# Fitting an antibody Fv to E. coli IbaG

The surface this antibody Fv covers on the Escherichia coli acid stress protein IbaG is mostly helical: a hydrophobic patch with charged and polar edges, next to a loop and a short stretch of strand.

Target: MENNEIQSVLMNALSLQEVHVSGDGSHFQVIAVGELFDGMSRVKKQQTVYGPLMEYIADNRIHAVSIKAYTPAEWARDRKLNGF

Starting design: VH: QVQLVQSGAEVKKPGASVKVSCKASGYDFEFSLMHWVRQAPGQGLEWMGWIFPPEDMTNYAQKVQGRVTMTADTSTSTAYMDLRSLRSDDTAVYYCARLKGGSSSMVWGQGTTVTVSS VL: DIVMTQTPLSLSVTPGQPASISCKSSQSLVNKYGKIYLYWYLQKPGQPPQLLIYEASNRDSGVPDRFSGSGSGTDFTLKISRVEAEDVGIYYCMQSLSLRATFGQGTKVEIK

Predicted structure:
């Protein structure tokens, strides 16, 4: 699966302000930024982003994925650490 | 090669719990769903649910919702199915399985017989 | 959940004769990429289910070519061109388009 396909899947399924995907076609890193994450635990944020990706993981279109989920306020603080 | 090896047979009384293990090898356990399926004597296959090891994400069949807990230990590549408040109609062979993908990745465990009798 | 309906539920076949099993799903099993999430299993007496056909028409490794699967959408067929004694058991169709997998009721195949 391509990085922009994963980005599109997440943007279409979730109310996110930003999605950044990097990876080598097998292992991906996802940064998801959205107001919907406000008040969620780390576990709930992870589950929320994994949800739309499950069919692709199950089909081996995505082999492995790591997720970082931020509110816009958290992202404003941390974006420089992720090279943005 | 993918292998799923399950724990041994169990005999339980009504009201007890059982925990069945499924040790996986030959694939990336962490990012793969593990399904549990059971089969009562003389009956068809009944899907029970799946576990996705990241954050122990689960989805359970309605019939067992509230009585089942599925977990995974990625350090040992082992999935677990814990069924509580056992009844006689829970007597079955319990399988772990991979139910999606191509030929080499769709594998079943050998089965674990659970007998619930007074 | 997606309902899977097999017919017939039982077959008695003279050795060397063909057999045919139908499986119907309550909704299409084809995803947006054209992949078909229909699978056939054989469960021999005393054994776990064994994959025969994946993605409606592909034989699993080591499965004899007398087994063939066909169909798309909601209607699927498993055919055995010449039934042999080793083919005795219960045949199940399964869908995994939904991650909540479901099975047909099973078709028991016996030698007459």
């Amino acid at each position: 699966m391509e990085n922009n396909e994963i980005q599109s899947v997440l943007m279409n399924a979730l109310s996110l302000q930003e999605v950044h995907v990097s990876g080598d076609g097998s292992h991906f890193q996802v940064i998801a930024v959205g107001e919907l994450f406000d008040g969620m635990s780390r576990v709930k944020k992870q589950q929320t982003v994994y949800g739309p990706l499950m069919e692709y993981i199950a089909d081996n279109r995505i082999h492995a994925v790591s997720i970082k989920a931020y509110t816009p306020a958290e992202w404003a603080r941390d974006r420089k650490l992720n090279g943005f | 090669q993918v292998q799923l090896v399950q724990s041994g047979a169990e005999v339980k009384k009504p009201g007890a719990s059982v925990k069945v293990s499924c040790k996986a090898s030959g694939y990336d356990f962490e990012f793969s769903l593990m399904h549990w399926v059971r089969q009562a004597p003389g009956q068809g296959l009944e899907w029970m649910g799946w576990i996705f090891p990241p954050e122990d994400m689960t989805n359970y069949a309605q019939k067992v919702q509230g009585r089942v807990t599925m977990t995974a230990d990625t350090s040992t590549s082992t999935a677990y199915m814990d069924l509580r408040s056992l009844r006689s109609d829970d007597t079955a062979v319990y399988y772990c399985a991979r139910l999606k993908g191509g030929s080499s990745s769709m594998v079943w465990g050998q089965g674990t017989t659970v007998t619930v009798s007074s | 959940d997606i309902v899977m309906t097999q017919t017939p539920l039982s077959l008695s076949v003279t050795p060397g004769q063909p057999a045919s099993i139908s499986c119907k799903s309550s909704q299409s099993l084809v995803n947006k990429y054209g992949k078909i999430y229909l699978y056939w299993y054989l469960q021999k007496p005393g054994q776990p289910p064994q994959l025969l056909i994946y993605e409606a028409s592909n034989r699993d490794s080591g499965v004899p070519d007398r087994f063939s699967g066909s169909g798309s959408g909601t209607d699927f067929t498993l055919k055995i061109s010449r039934v042999e004694a080793e083919d005795v058991g219960i045949y199940y169709c399964m869908q995994s388009l939904s991650l909540r997998a479901t099975f047909g009721q099973g078709t028991k195949v016996e030698i007459k």

All structures and binding outcomes here are computed predictions, not measurements. Numbering is sequential along each chain.

At the start, the heavy-chain CDR2 loop covers target Y50, M54 and I57, while the light-chain CDR1 loop meets target Y56, D59 and R61. Each trial modifies the running best, initially the starting design, and swaps carry forward only where stated.

## Trial 1: heavy-chain F to L at position 52; light-chain Y to K at position 37

Predicted binding is far weaker. Heavy-chain F52 originally rests on target Y50, M54 and I57, and light-chain Y37 hydrogen bonds to target D59. The variant has no reliable pose to show which swap matters.

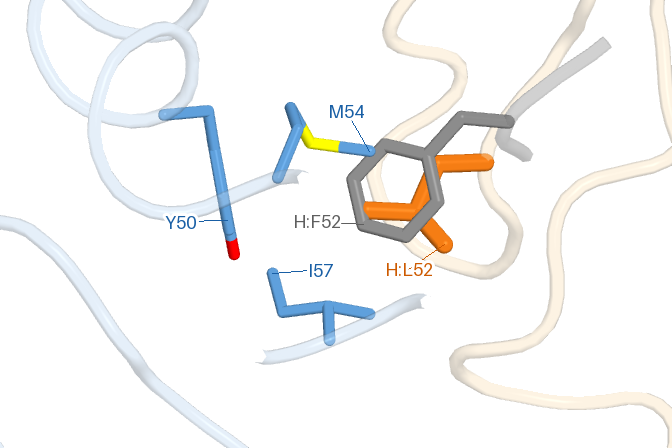
Heavy-chain F to L at position 52 (old side chain gray, new orange), with target Y50, M54 and I57 in blue. Throughout, dashed lines are the polar contacts of just the one model drawn; the text goes by what most predictions agree on, which may be fewer bonds.

## Trial 2: heavy-chain F to Y at position 31; light-chain Y to I at position 33

This pair underperforms in silico. Heavy-chain Y31 still lies against target A64 and V65, but light-chain I33 hardly reaches target R61, and light-chain K32 loses its hydrogen bond to target Y56. The loosened light-chain contacts may be the cost.

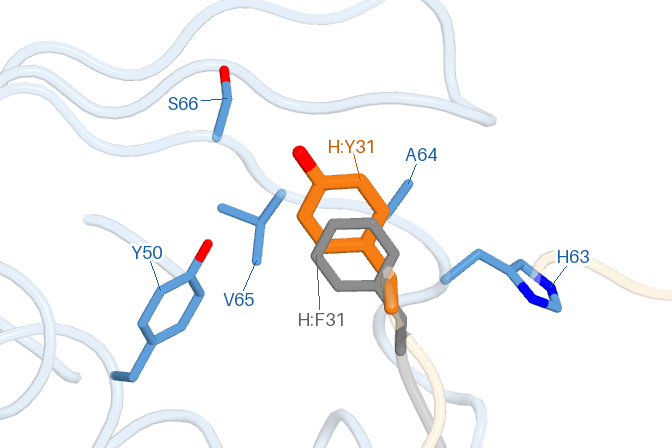
Heavy-chain F to Y at position 31, beside target A64 and V65.

## Trial 3: heavy-chain F to V at position 52, M to Y at 57; light-chain N to H at 31, Y to K at 37

The result is a much poorer predicted binder, with no dependable pose. Heavy-chain F52 and M57 both cover target Y50 and M54, so reshaping them together may spoil the hydrophobic fit.

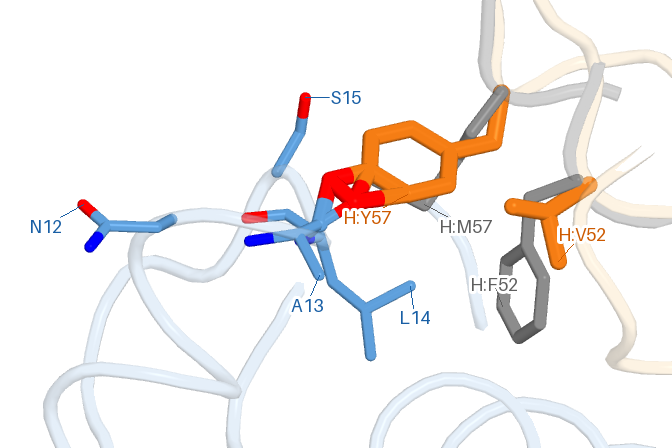
Heavy-chain M to Y at position 57 and F to V at 52, old binder overlaid on the new pose, near target N12 to S15.

## Trial 4: heavy-chain E to V at position 55, S to L at 104

Predicted binding weakens. Heavy-chain V55 gives up the salt bridge to target R42 and leans on target Q47 and Y50, while heavy-chain L104 reaches target D59. Heavy-chain P54 and M57 both slip off target Y50, which may outweigh those gains.

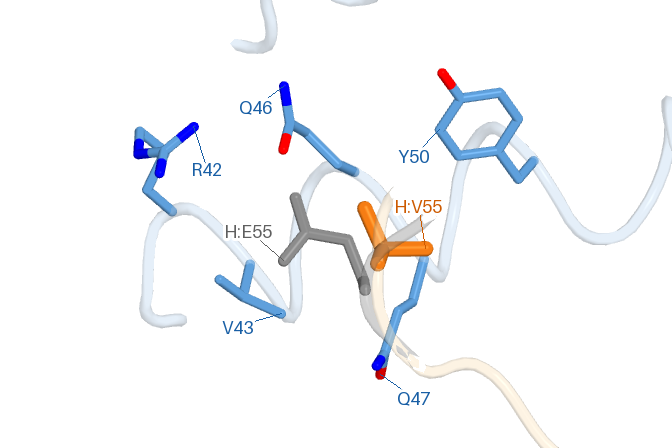
Heavy-chain E to V at position 55, with target R42, Q47 and Y50.

## Trial 5: heavy-chain K to L at position 100; light-chain Y to E at 33, K to H at 35, L to F at 99

The design underperforms badly in silico and cannot be placed with confidence. It removes lysines that contact target D59, including the salt-bridging light-chain K35, so lost charge pairing is a plausible cause.

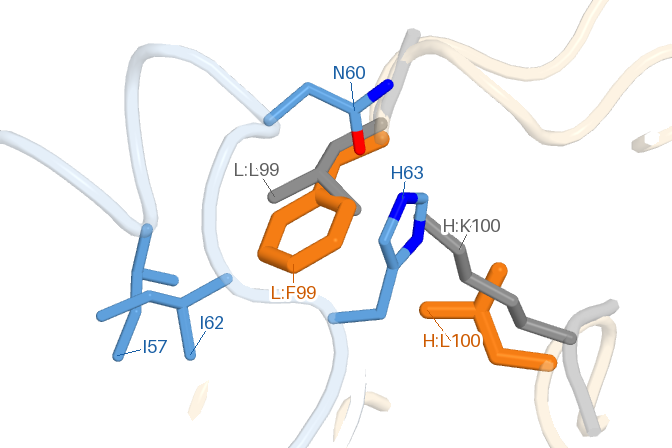
Light-chain L to F at position 99 and heavy-chain K to L at 100, old binder overlaid on the new pose, near target I57, N60 and H63.

## Trial 6: heavy-chain P to K at position 54; light-chain Y to K at position 37

Predicted binding is far stronger, and this becomes the running best. Light-chain K37 replaces a hydrogen bond to target D59 with a salt bridge, while heavy-chain K54 rests on target Y50 as the proline does. The charge pair is an attractive explanation, though neither swap is isolated. Light-chain K37 also appears in trials 1 and 3, which casts suspicion on its companions there.

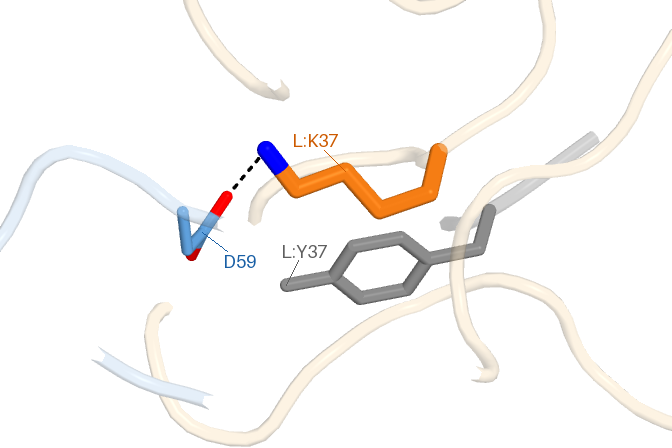
Light-chain Y to K at position 37, facing target D59.

## Trial 7: heavy-chain K to G at position 100, G to L at 101

This is a poorer predicted binder than the new running best. Neither position holds the target firmly before or after, and heavy-chain F31 and L33 actually gain contacts, so the interface offers no clear explanation.

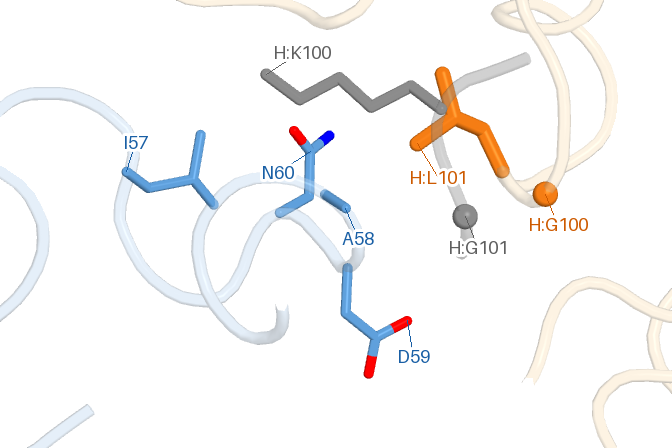
Heavy-chain K to G at position 100 and G to L at 101, near target A58, D59 and N60.

## Trial 8: heavy-chain F to W at position 52, E to N at 55, M to F at 57, G to Q at 101

Predicted binding drops sharply, leaving no trustworthy pose. Larger rings may crowd target Y50 and M54, and asparagine cannot preserve the salt bridge to target R42.

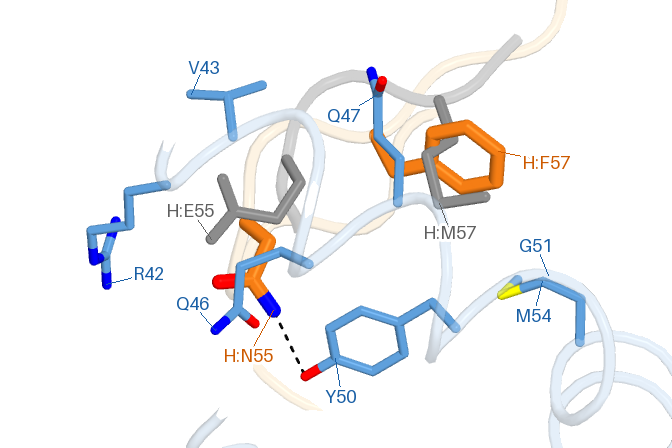
Heavy-chain E to N at position 55 and M to F at 57, with target R42, Y50 and M54.

## Trial 9: heavy-chain M to R at position 57, G to Y at 102; light-chain Y to D at 33, K to H at 37

In silico, this set underperforms heavily, and its placement is uncertain. Arginine brings charge to a position that covers target M54, while the mostly neutral histidine is probably a poor substitute for lysine beside target D59.

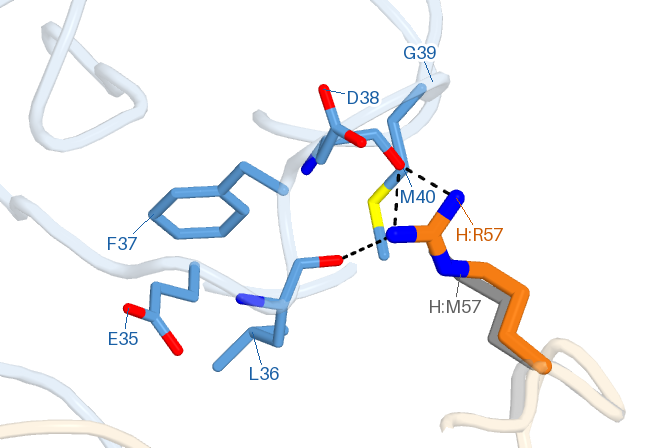
Heavy-chain M to R at position 57, old binder overlaid on the new pose, near target E35 to M40.

## Trial 10: heavy-chain F to N at position 31, K to G at 100, S to T at 103, M to L at 106

Predicted binding is much weaker. Heavy-chain N31 keeps target A64 but releases Y50 and V65, and heavy-chain K54 switches from packing to hydrogen bonding. The other swapped residues make little or no contact. Heavy-chain E55 also loses its salt bridge to target R42, but no single cause stands out.

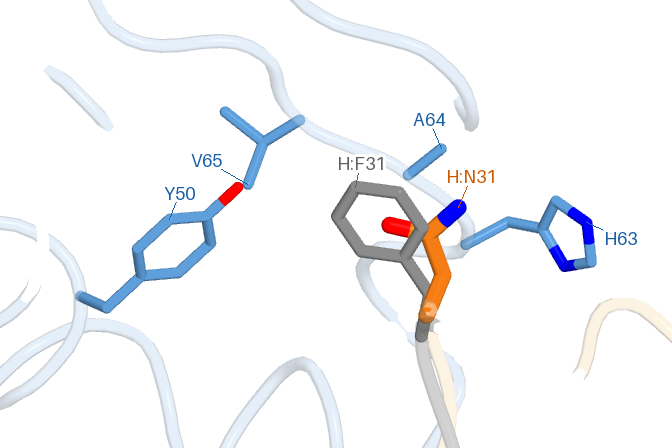
Heavy-chain F to N at position 31, with target Y50, A64 and V65.

## Trial 11: heavy-chain E to V at position 55, K to G at 100, G to S at 102, S to T at 103

Predicted binding is about unchanged, and the running best stays. Heavy-chain V55 lies against target Q46, Q47 and Y50, and heavy-chain S102 hydrogen bonds to target N60, perhaps offsetting the lost salt bridge to target R42.

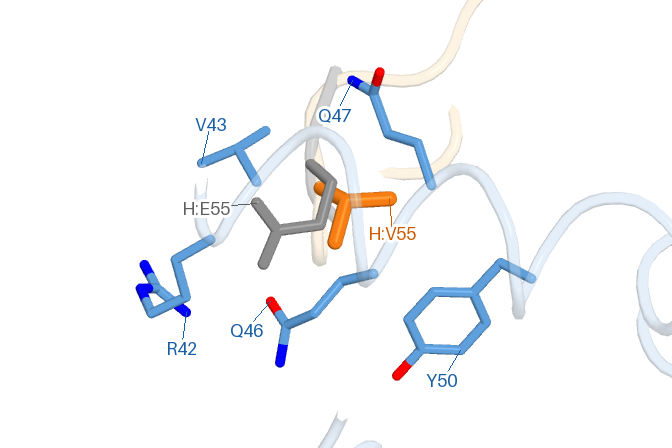
Heavy-chain E to V at position 55, beside target Q46, Q47 and Y50.

## Trial 12: heavy-chain F to Y at position 52, M to K at 57, K to Y at 100, G to K at 102

A far poorer predicted binder results, without a credible pose. Adding a hydroxyl and a charge where heavy-chain F52 and M57 cover target M54 probably suits that greasy patch badly.

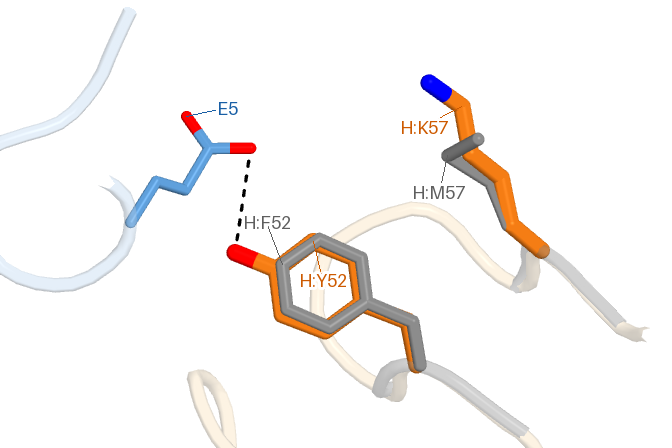
Heavy-chain F to Y at position 52 and M to K at 57, old binder overlaid on the new pose, near target E5.

## Trial 13: heavy-chain D to Y at position 28, E to D at 55, K to W at 100, G to N at 101

The variant underperforms by a wide margin in silico. Heavy-chain Y28 settles on target H63 and A64, W100 on target A58 and D59, and N101 makes a backbone hydrogen bond with target N60. However, the shorter heavy-chain D55 misses target R42, heavy-chain M57 leaves target M54, and light-chain Y33 leaves target R61. The new contacts apparently cannot repay these losses.

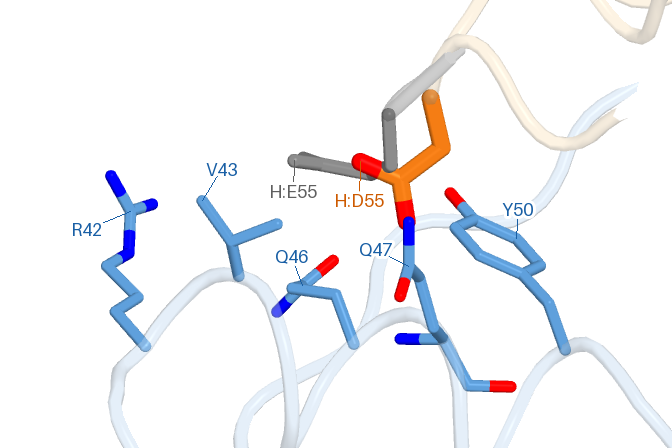
Heavy-chain E to D at position 55, with target R42, Q47 and Y50.

## Trial 14: heavy-chain G to Q at position 101, S to Y at 103

Predicted binding is weaker. Heavy-chain Q101 engages target N60 and H63, where glycine offers little, and heavy-chain Y103 finds no steady partner. The cost may lie elsewhere: heavy-chain E55 loses its bridge to target R42, and light-chain E55 approaches the like-charged target D59.

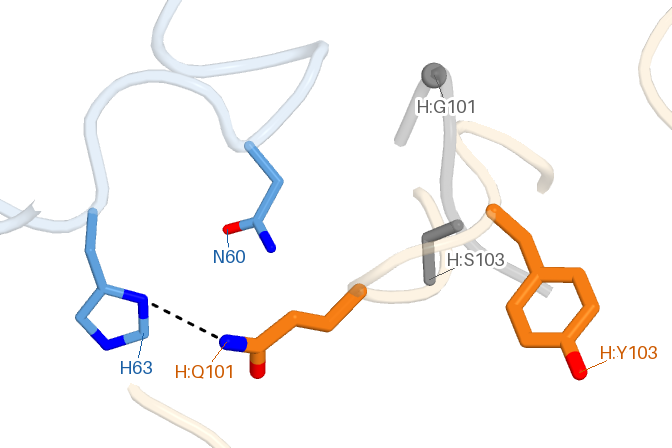
Heavy-chain G to Q at position 101 and S to Y at 103, old binder overlaid on the new pose, near target N60 and H63.

## Trial 15: heavy-chain S to N at position 32, E to V at 55, D to G at 56, K to S at 100

This set slightly outperforms the running best in silico and is carried forward. Heavy-chain S100 hydrogen bonds to the backbone of target A58, where lysine has no steady hold. Heavy-chain V55 trades the salt bridge for packing against target Q47, while heavy-chain N32 and G56 only graze the target. The same valine appears in trials 4 and 11, so its value seems to depend on context.

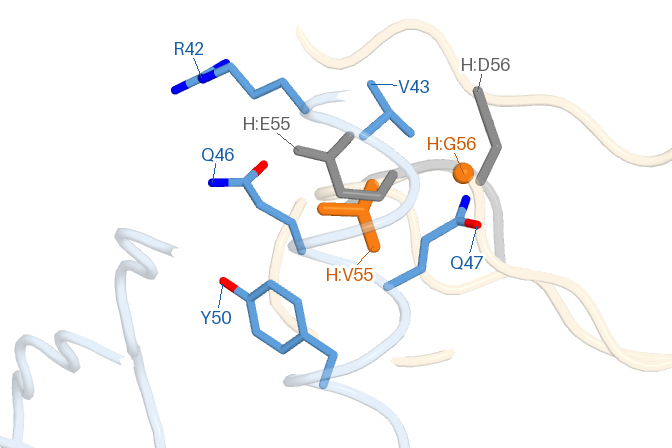
Heavy-chain E to V at position 55 and D to G at 56, near target Q47 and Y50.

## Trial 16: heavy-chain S to G at position 100, G to S at 102

The pair performs about equally in silico and is not kept. The hydrogen bond to target A58 disappears, possibly balanced by heavy-chain L33 meeting target A58 and heavy-chain W50 meeting target M54.

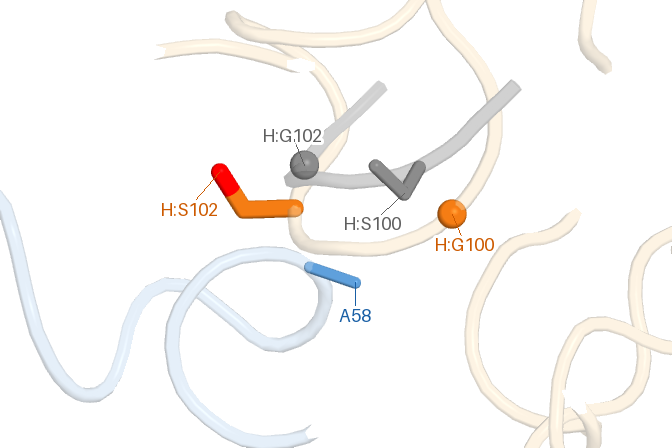
Heavy-chain S to G at position 100 and G to S at 102, beside target A58.

## Trial 17: heavy-chain E to D at position 30, F to N at 31

Predicted binding is slightly stronger, and both swaps join the running best. Heavy-chain position 30 has no steady contact either way. Heavy-chain N31 keeps target A64 but releases V65, whose backbone now hydrogen bonds to heavy-chain K54. The smaller residue may give the lysine room, although the same bond accompanies a large loss in trial 10.

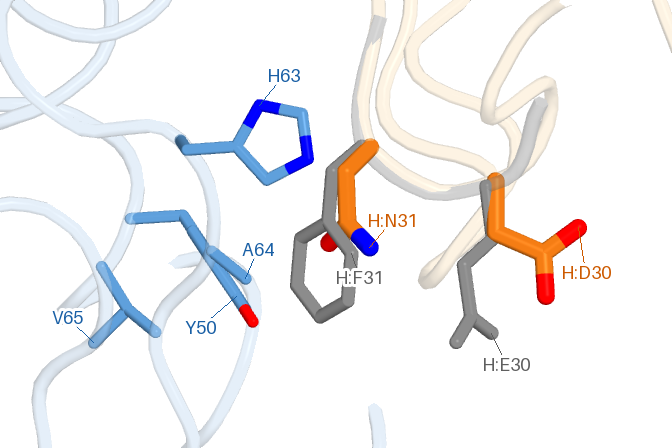
Heavy-chain E to D at position 30 and F to N at 31, with target A64 and V65.

## Trial 18: light-chain N to R at position 31, K to N at 32

This is a slightly poorer predicted binder. Light-chain R31 abandons a hydrogen bond to target D59 and takes over the salt bridge to target E55 from light-chain K32. Light-chain N32 lets go of target Y56, and light-chain K35 loses its bridge to target D59, so relocating the charge seems to cost more than it gains.

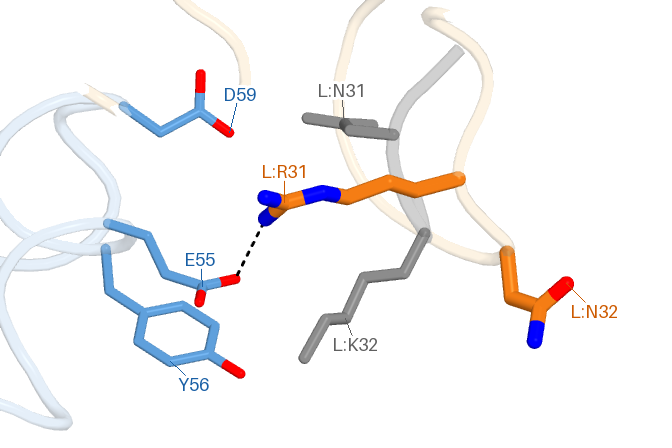
Light-chain N to R at position 31 and K to N at 32, with target E55, Y56 and D59.

## The final design and what IbaG wants

The best design comes from trial 17 and is a far better predicted binder than the start. It combines the swaps of trials 6, 15 and 17.

Final design: VH: QVQLVQSGAEVKKPGASVKVSCKASGYDFDNNLMHWVRQAPGQGLEWMGWIFPKVGMTNYAQKVQGRVTMTADTSTSTAYMDLRSLRSDDTAVYYCARLSGGSSSMVWGQGTTVTVSS VL: DIVMTQTPLSLSVTPGQPASISCKSSQSLVNKYGKIKLYWYLQKPGQPPQLLIYEASNRDSGVPDRFSGSGSGTDFTLKISRVEAEDVGIYYCMQSLSLRATFGQGTKVEIK

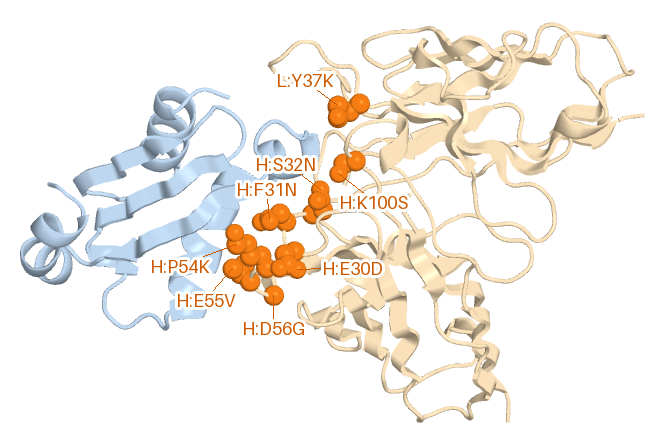
The final complex, with the target pale blue, the binder pale orange and side chains that differ from the start as orange spheres.

The predictions favor a hydrophobic center, with heavy-chain F52 over target Y50, M54 and I57, and heavy-chain L33, heavy-chain M57 and light-chain L99 around target M54. Every trial altering heavy-chain F52 or M57 loses a reliable pose, though always alongside other swaps.

Beside that center, they favor lysines facing acids: light-chain K35 and K37 at target D59, and light-chain K32 at target E55. The aromatic light-chain Y33 covers target Y56 and R61. At the edges, heavy-chain K54 and S100 hydrogen bond to the target backbone, while heavy-chain position 31 accepts F or N and position 55 accepts E or V, depending on context.

The predictions disfavor combinations that resize the central hydrophobic residues or add charge there, strip positive charge from around target D59, or put bulky side chains into the heavy-chain CDR3 loop, even when these add contacts.